# Substitutions in a minibinder against immunity protein Imm1

The target is immunity protein Imm1 from Pseudonocardiaceae.

Target sequence: MKVTETAEAIKTLRDHAADPTAARHKLLVLERADWTTEDDVWGTQSGPNLHVYAGPNVGFLIWEGRDDTFITTGGTNIAPVEYAVDEWKTRAFPERIELPVAELAEAMTRFAREGERPANVGWKPHDPSGR

Starting binder: MSTNARMKAIRAYLDRLTGILARVPKEGDMAEEVRREFDRHILDMVGELGIEPDYRRMASMTPYQQVMYVGKSLAAELNRLRAAA

This is the structural model for those sequences.
């Protein structure tokens, strides 16, 4: 799900994380409306996105850039964790990626303001295999 | 080569190819110097990325179609890597 309003996106995150029965899933995707499609002759996306995953109290972020992909680090989960990526598919994500909601919200604010990978959280290259 | 390194390389080749495409007429032959640049582009991308175009298929294409085909091949790999994230 794509959301262009940062305050609404943060409210959605906080409401979801406050529910102790909330499902763990991809909650929303942030992108900036001012990104160009200059490379679109080839059918590729030109701007970065921030993918927000959340469950009760915690979640994580994936940065999907023009030419790189990163996932949050320094998190609290001591084992891999499963999150739904869509209606049909669940994936395992690495240990130590889940951060408190407040850190995710600050990162979302920084992305909306600056359009760069938020520096308030740690990042590591994302391994698509997840293993 | 790491996924991020591979994505960065593909993006660089796409940027380079956009510059080549801008100098290829939609109809007719490309200039000899542009042909040399395109041929070098293919050689470099095969060597670095292992993405080799189907040369038999390219033989039936116009120069403009050849450049578009190579670019779409690179873009398909980039999109595949992004979807795996």
């Amino acid at each position: 799900m794509k959301v262009t309003e940062t305050a609404e996106a943060i409210k959605t995150l906080r409401d979801h994380a406050a529910d102790p029965t909330a499902a763990r899933h991809k909650l929303l995707v942030l992108e900036r409306a001012d990104w160009t499609t200059e490379d679109d002759v080839w059918g590729t996306q030109s701007g970065p996105n921030l993918h927000v995953y959340a469950g009760p109290n915690v979640g994580f972020l994936i940065w999907e850039g023009r030419d790189d992909t990163f996932i949050t680090t320094g998190g609290t989960n001591i084992a891999p964790v499963e999150y739904a990526v869509d209606e049909w598919k669940t994936r395992a994500f690495p240990e130590r990626i889940e951060l408190p909601v407040a850190e995710l919200a600050e990162a979302m604010t920084r992305f909306a303001r600056e359009g760069e990978r938020p520096a308030n959280v740690g990042w590591k290259p994302h391994d698509p295999s997840g293993r | 080569m790491s996924t991020n390194a591979r994505m960065k390389a593909i993006r660089a080749y796409l940027d380079r190819l956009t510059g080549i495409l801008a100098r290829v007429p939609k109809e007719g032959d490309m200039a000899e110097e542009v042909r040399r640049e395109f041929d070098r582009h293919i050689l470099d991308m095969v060597g670095e990325l292992g993405i080799e175009p189907d040369y038999r298929r390219m033989a039936s294409m116009t120069p403009y179609q050849q450049v578009m085909y190579v670019g779409k091949s690179l873009a398909a790999e980039l999109n595949r890597l992004r979807a795996a994230a």

All structures and binding changes described here are computational predictions, not observations.

## 1. Lys8Arg and Arg40Gln

With Lys8Arg and Arg40Gln included, the binder is predicted to track its parent, the starting design, closely. Binder Lys8 forms salt bridges with target Asp67 and Asp68, whereas binder Arg40 makes no stable contact. The variant cannot be placed reliably, so its contacts are unknown.

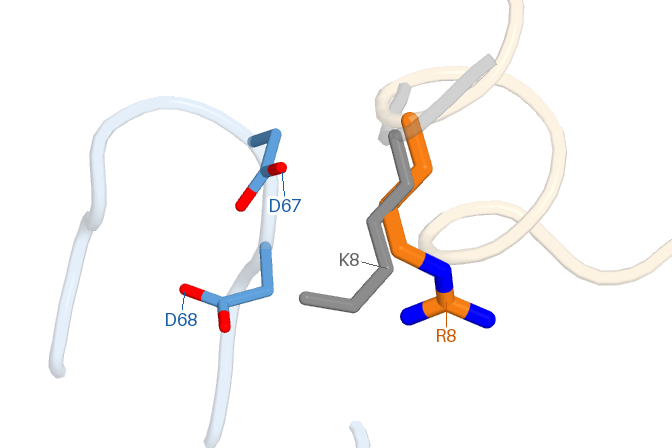
Lys8Arg beside target Asp67 and Asp68, with the old side chain in gray, the new in orange and target residues in blue. Dashes in these pictures mark polar contacts in a single prediction; the discussion ignores those that don't recur across predictions.

## 2. Lys8Arg

Predicted affinity for Lys8Arg alone stays about the same. Arginine retains the positive charge that suits the target's aspartates, but the pose is again too uncertain to show whether the salt bridges survive.

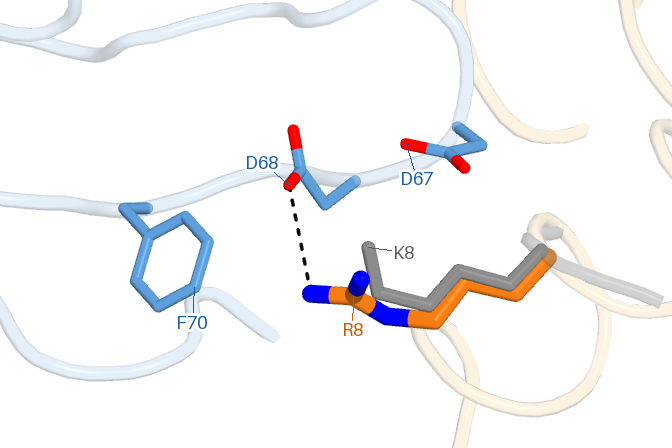
Lys8Arg with target Asp67, Asp68 and Phe70.

## 3. Met68Trp

The expected consequence of Met68Trp is preserved binding. Both side chains rest against target Val41 and Trp42 from helix 4, suggesting that this patch accepts either large hydrophobic residue. Binder Asp15 gains a salt bridge to target Arg66, without evident benefit.

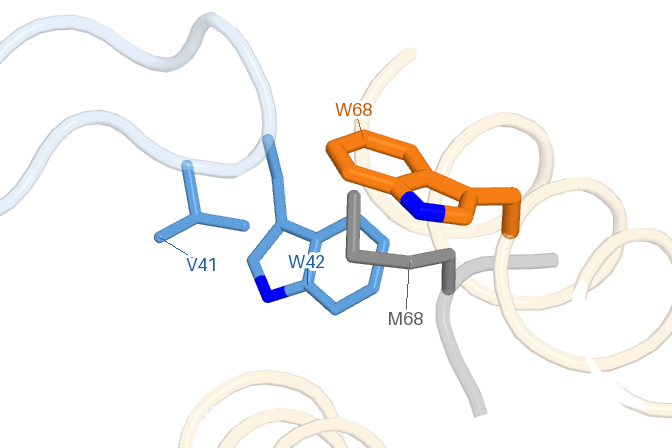
Met68Trp with target Val41 and Trp42.

## 4. Ala84Glu

Per the model, Ala84Glu moves binding neither up nor down. Near the binder's C-terminus, glutamate keeps alanine's contact with target Pro128 but loses its backbone hydrogen bond to target Arg91, with which it forms no salt bridge.

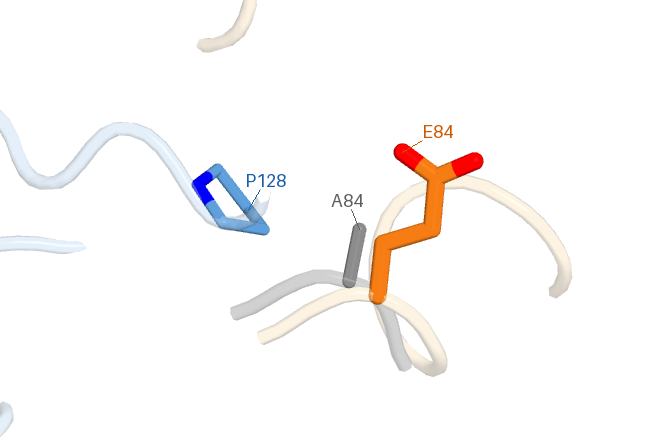
Ala84Glu with target Pro128.

## 5. Lys26Glu

A binder carrying Lys26Glu is expected to match the parent. Neither residue at this binder loop position contacts the target consistently, which probably explains why charge reversal is tolerated.

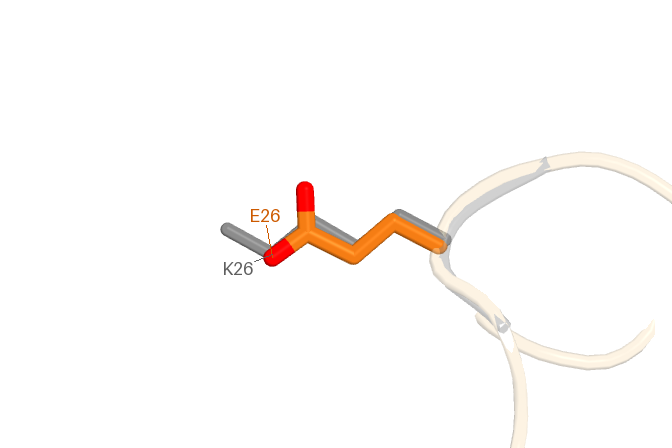
Lys26Glu, with the old binder laid onto the new pose and no target residue close enough to draw.

## 6. Met7Asn

Predicted affinity for the Met7Asn variant is essentially unchanged. In helix 1, methionine lies against target Asp67 and Asp68, while the shorter asparagine reaches only Asp67, suggesting that the extra contact contributes little. The starting design remains the parent.

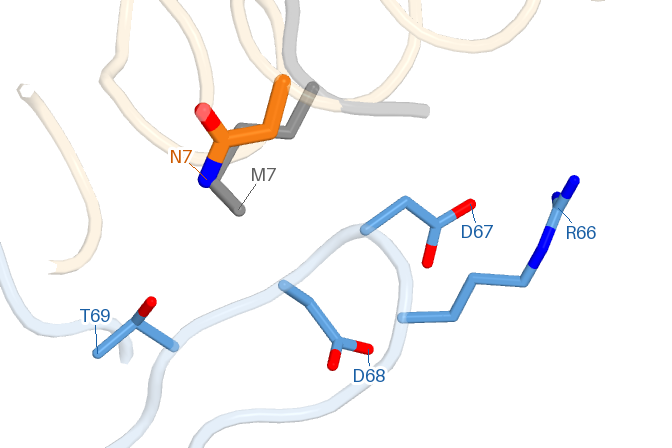
Met7Asn with target Arg66, Asp67, Asp68 and Thr69.

## 7. Thr3Tyr

The modelled consequence of Thr3Tyr is strengthened binding. Threonine, at the start of helix 1, only grazes target Pro128, whereas tyrosine lies against target Thr69, Asp127 and Pro128. The broader surface of the ring plausibly outweighs the loss of contact between binder Met7 and target Asp68. Tyr3 is carried forward.

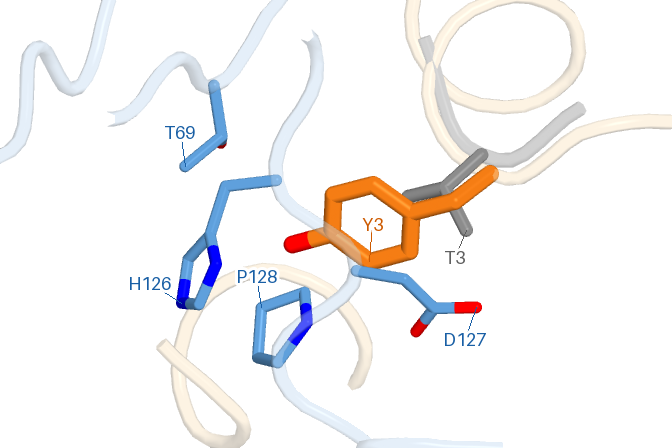
Thr3Tyr with target Thr69, His126, Asp127 and Pro128.

## 8. Asn4Gln

After Asn4Gln, computed binding falls far below that of the parent. Binder Asn4 contacts target Asp68 and hydrogen-bonds to the backbone of target Thr69. A longer side chain might disturb this arrangement, but no dependable pose is available to show it.

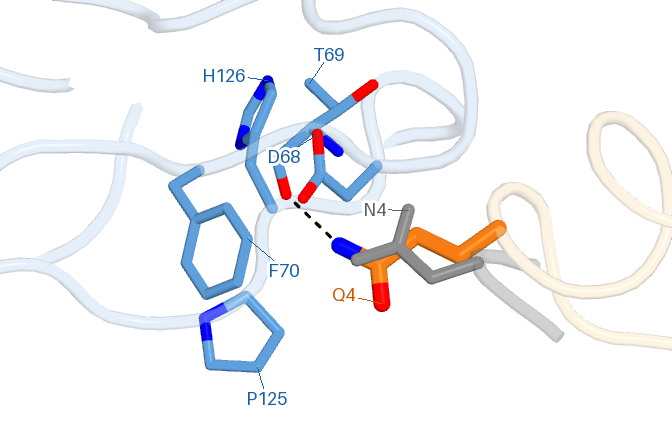
Asn4Gln with target Asp68, Thr69 and His126.

## 9. Asn4Gln and Met7Lys

When Asn4Gln and Met7Lys are included together, the binder is predicted to outbind the parent. Gln4 hydrogen-bonds to target Thr69 and the Asp68 backbone. Lys7 replaces methionine's contact with target Asp67 by a salt bridge to target Glu64 and a hydrogen bond to the Gly65 backbone, partners well suited to a long, cationic side chain. Binder Tyr3 also gains a hydrogen bond to Glu64, while binder Lys8 loses its salt bridge to Asp67.

Comparison with the preceding variant shows that Lys7 makes the difference when Gln4 is present, although it is not tested alone. Both substitutions are carried forward.

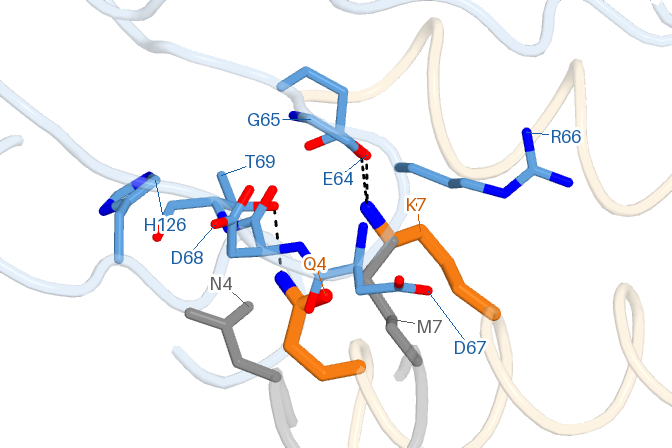
Asn4Gln and Met7Lys with target Glu64, Gly65, Asp68 and Thr69.

## 10. Ala84Asn

Predicted affinity for the Ala84Asn variant goes up. In this parent, alanine only brushes target Lys26 and Arg91, whereas Asn84 hydrogen-bonds to Arg91 through its own backbone. Binder Ala85 loses a backbone bond to target Tyr53. Any benefit may therefore be indirect, arising from how the binder's tail sits. Asn84 is carried forward.

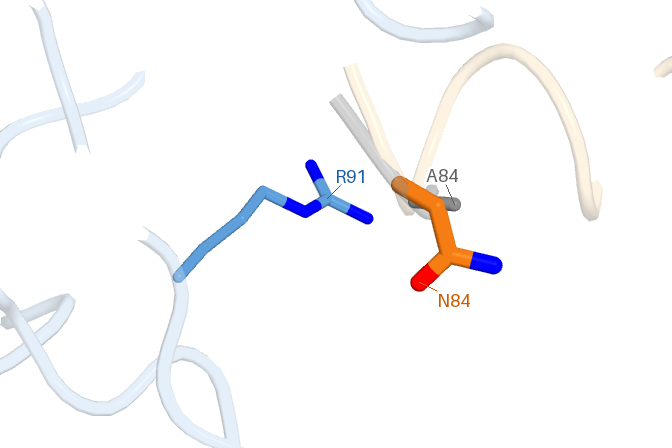
Ala84Asn with target Arg91.

## 11. Met68Arg and Lys72Asp

The expected consequence of Met68Arg with Lys72Asp is greatly weakened binding. Arg68 still touches target Trp42 but trades methionine's packing on target Val41 for a hydrogen bond to its backbone. Asp72, like the lysine, is marginal to the interface. Binder Leu21 also loses Val41, and binder Asn79 its bond to target Gly43. Charge may suit this hydrophobic patch poorly, but the two substitutions' effects cannot be separated.

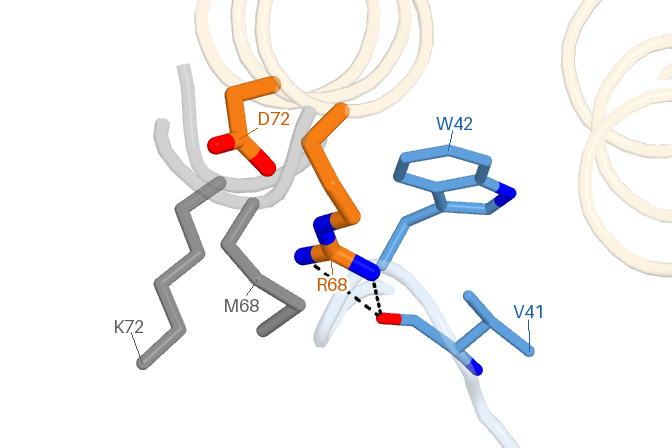
Met68Arg and Lys72Asp with target Val41 and Trp42.

## 12. Tyr3Met and Gln4Asn

Per the model, Tyr3Met with Gln4Asn moves binding downward. Methionine contacts target Asp127 and Pro128 but gives up tyrosine's packing and hydrogen bond with target Glu64, while Asn4 resumes its original contacts. Binder Lys7 loses its bond to target Gly65, although binder Lys8 regains both salt bridges. The thinner network around Glu64 may be responsible, though neither substitution is isolated.

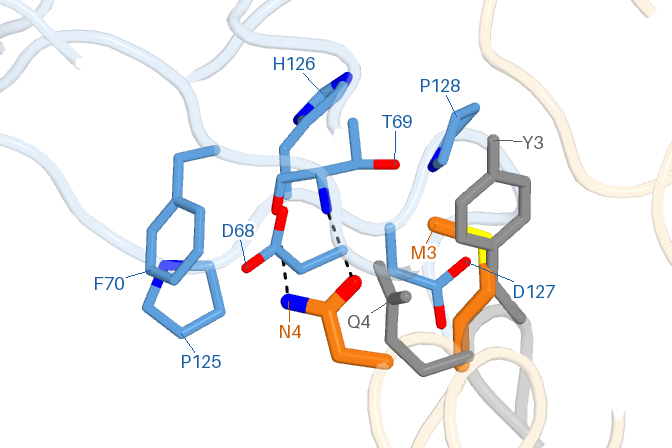
Tyr3Met and Gln4Asn with target Asp68, Thr69, Asp127 and Pro128.

## 13. Asn84Glu

With Asn84Glu included, the binder is predicted to underperform the parent by a wide margin. The backbone bond to target Arg91 persists, and binder Ala85 recovers its bond to target Tyr53, so the contacts do not explain the decline. Glutamate merely matched alanine earlier, and here too it forms no salt bridge with Arg91.

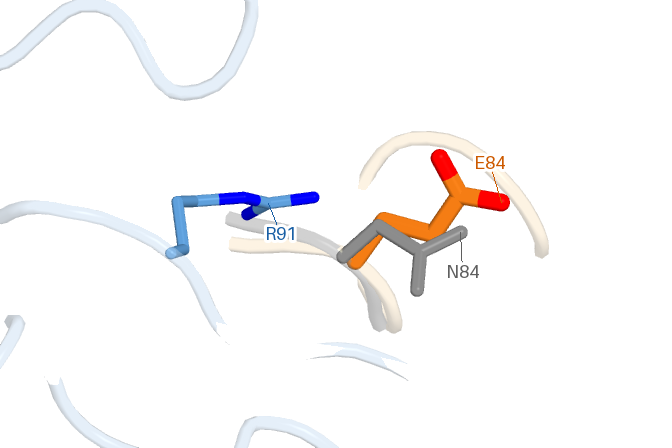
Asn84Glu with target Arg91.

## 14. Ala75Ser

Predicted affinity for the Ala75Ser variant stays about level. Alanine in helix 4 fits against target Trp42 and Thr44, and serine hydrogen-bonds to both while remaining small. These bonds may only repay the cost of removing water from the hydroxyl. The parent keeps Ala75.

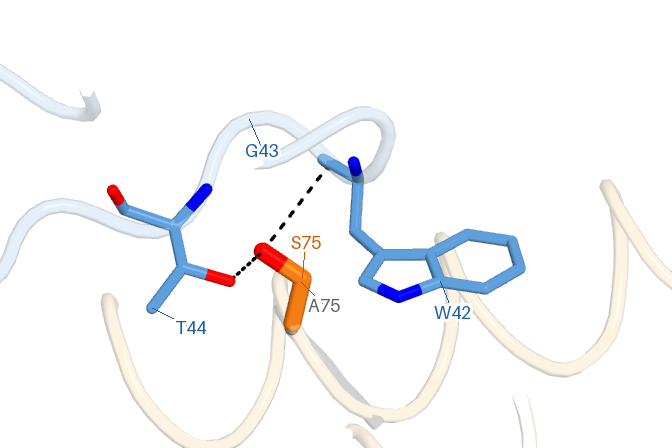
Ala75Ser with target Trp42, Gly43 and Thr44.

## 15. Met68Glu

The computed consequence of Met68Glu is weakened binding. Unlike methionine, glutamate misses target Val41 and scarcely reaches Trp42, and binder Ala75 loses contact with target Thr44. Given that tryptophan was tolerated earlier, position 68 appears to need hydrophobic surface more than a particular shape.

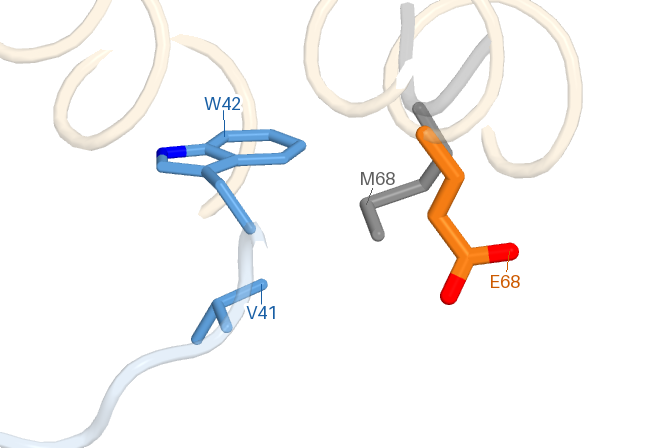
Met68Glu with target Val41 and Trp42.

## 16. Arg11Lys and Ala75Phe

After Arg11Lys and Ala75Phe, modelled binding drops steeply. In the parent, binder Arg11 lies against target Arg66 and hydrogen-bonds to its backbone despite their like charges. Lysine might lose that bond, or phenylalanine might crowd target Trp42 and Thr44, where alanine and serine fit. The variant has no reliable pose, and neither explanation is established.

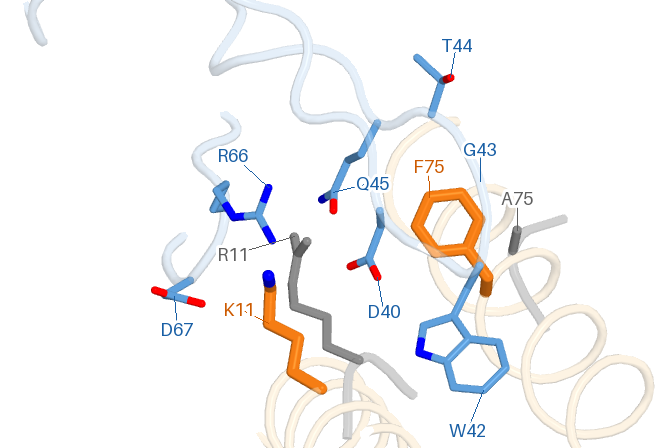
Arg11Lys and Ala75Phe with target Trp42, Thr44, Arg66 and Asp67.

## 17. Lys72Trp

A binder carrying Lys72Trp is expected to fall far short of the parent. Tryptophan packs against target Trp42, which lysine only skims, but binder Met68 loses target Val41 and binder Ala75 loses target Thr44. The bulky ring may displace the target loop from its neighbouring contacts.

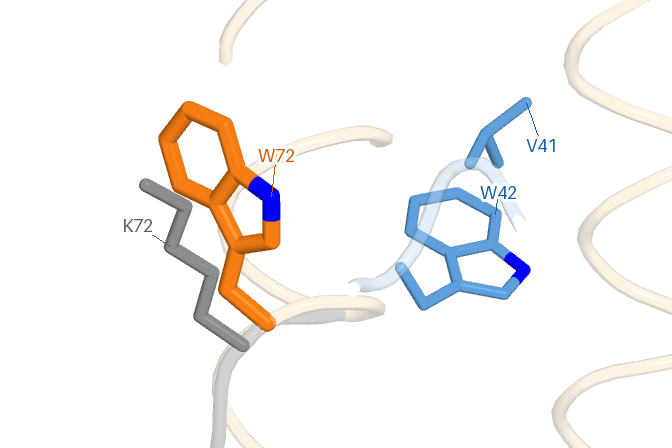
Lys72Trp with target Val41 and Trp42.

## The best design and what the target favors

The best design is variant 10, which combines Thr3Tyr, Asn4Gln, Met7Lys and Ala84Asn. It is predicted to bind far better than the starting design, with a confidently modelled interface.

Final binder: MSYQARKKAIRAYLDRLTGILARVPKEGDMAEEVRREFDRHILDMVGELGIEPDYRRMASMTPYQQVMYVGKSLAAELNRLRANA

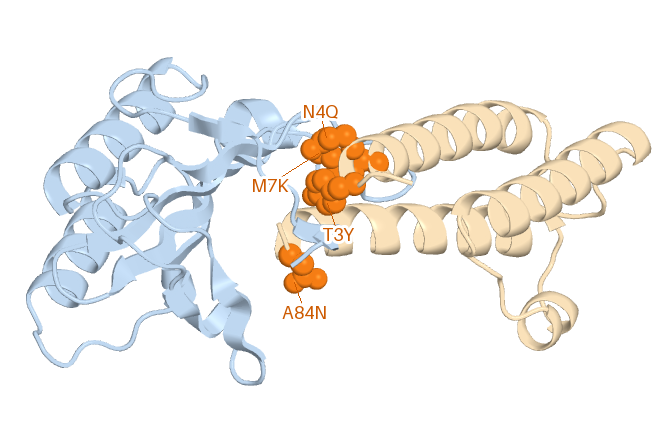
The final complex, with the target in pale blue, the binder in pale orange and side chains that differ from the start as orange spheres.

The predictions favor hydrophobic cover for target Val41 and Trp42. Binder Leu14, Leu17 and Leu21, none of them varied, supply it alongside methionine or tryptophan at position 68. Binder Thr18 hydrogen-bonds to Trp42, and a small alanine or serine suits position 75.

Around target Glu64, they favor cationic and hydrogen-bonding groups. Binder Lys7 and Arg82 form salt bridges to it, while binder Tyr3 hydrogen-bonds to it and contacts target Pro128. Binder Gln4 engages target Asp68 and Thr69, but is favored only in company with Lys7. Binder Arg11 and Asn79 bond to the target's loop backbones, and asparagine is the preferred residue tried at position 84, beside target Arg91.

The predictions argue against charge at binder position 68, tryptophan at 72 and glutamate in place of Asn84, and, less certainly, against bulk at 75 or replacement of Arg11. Added contacts alone do not assure better predicted binding, particularly when neighbouring ones are lost.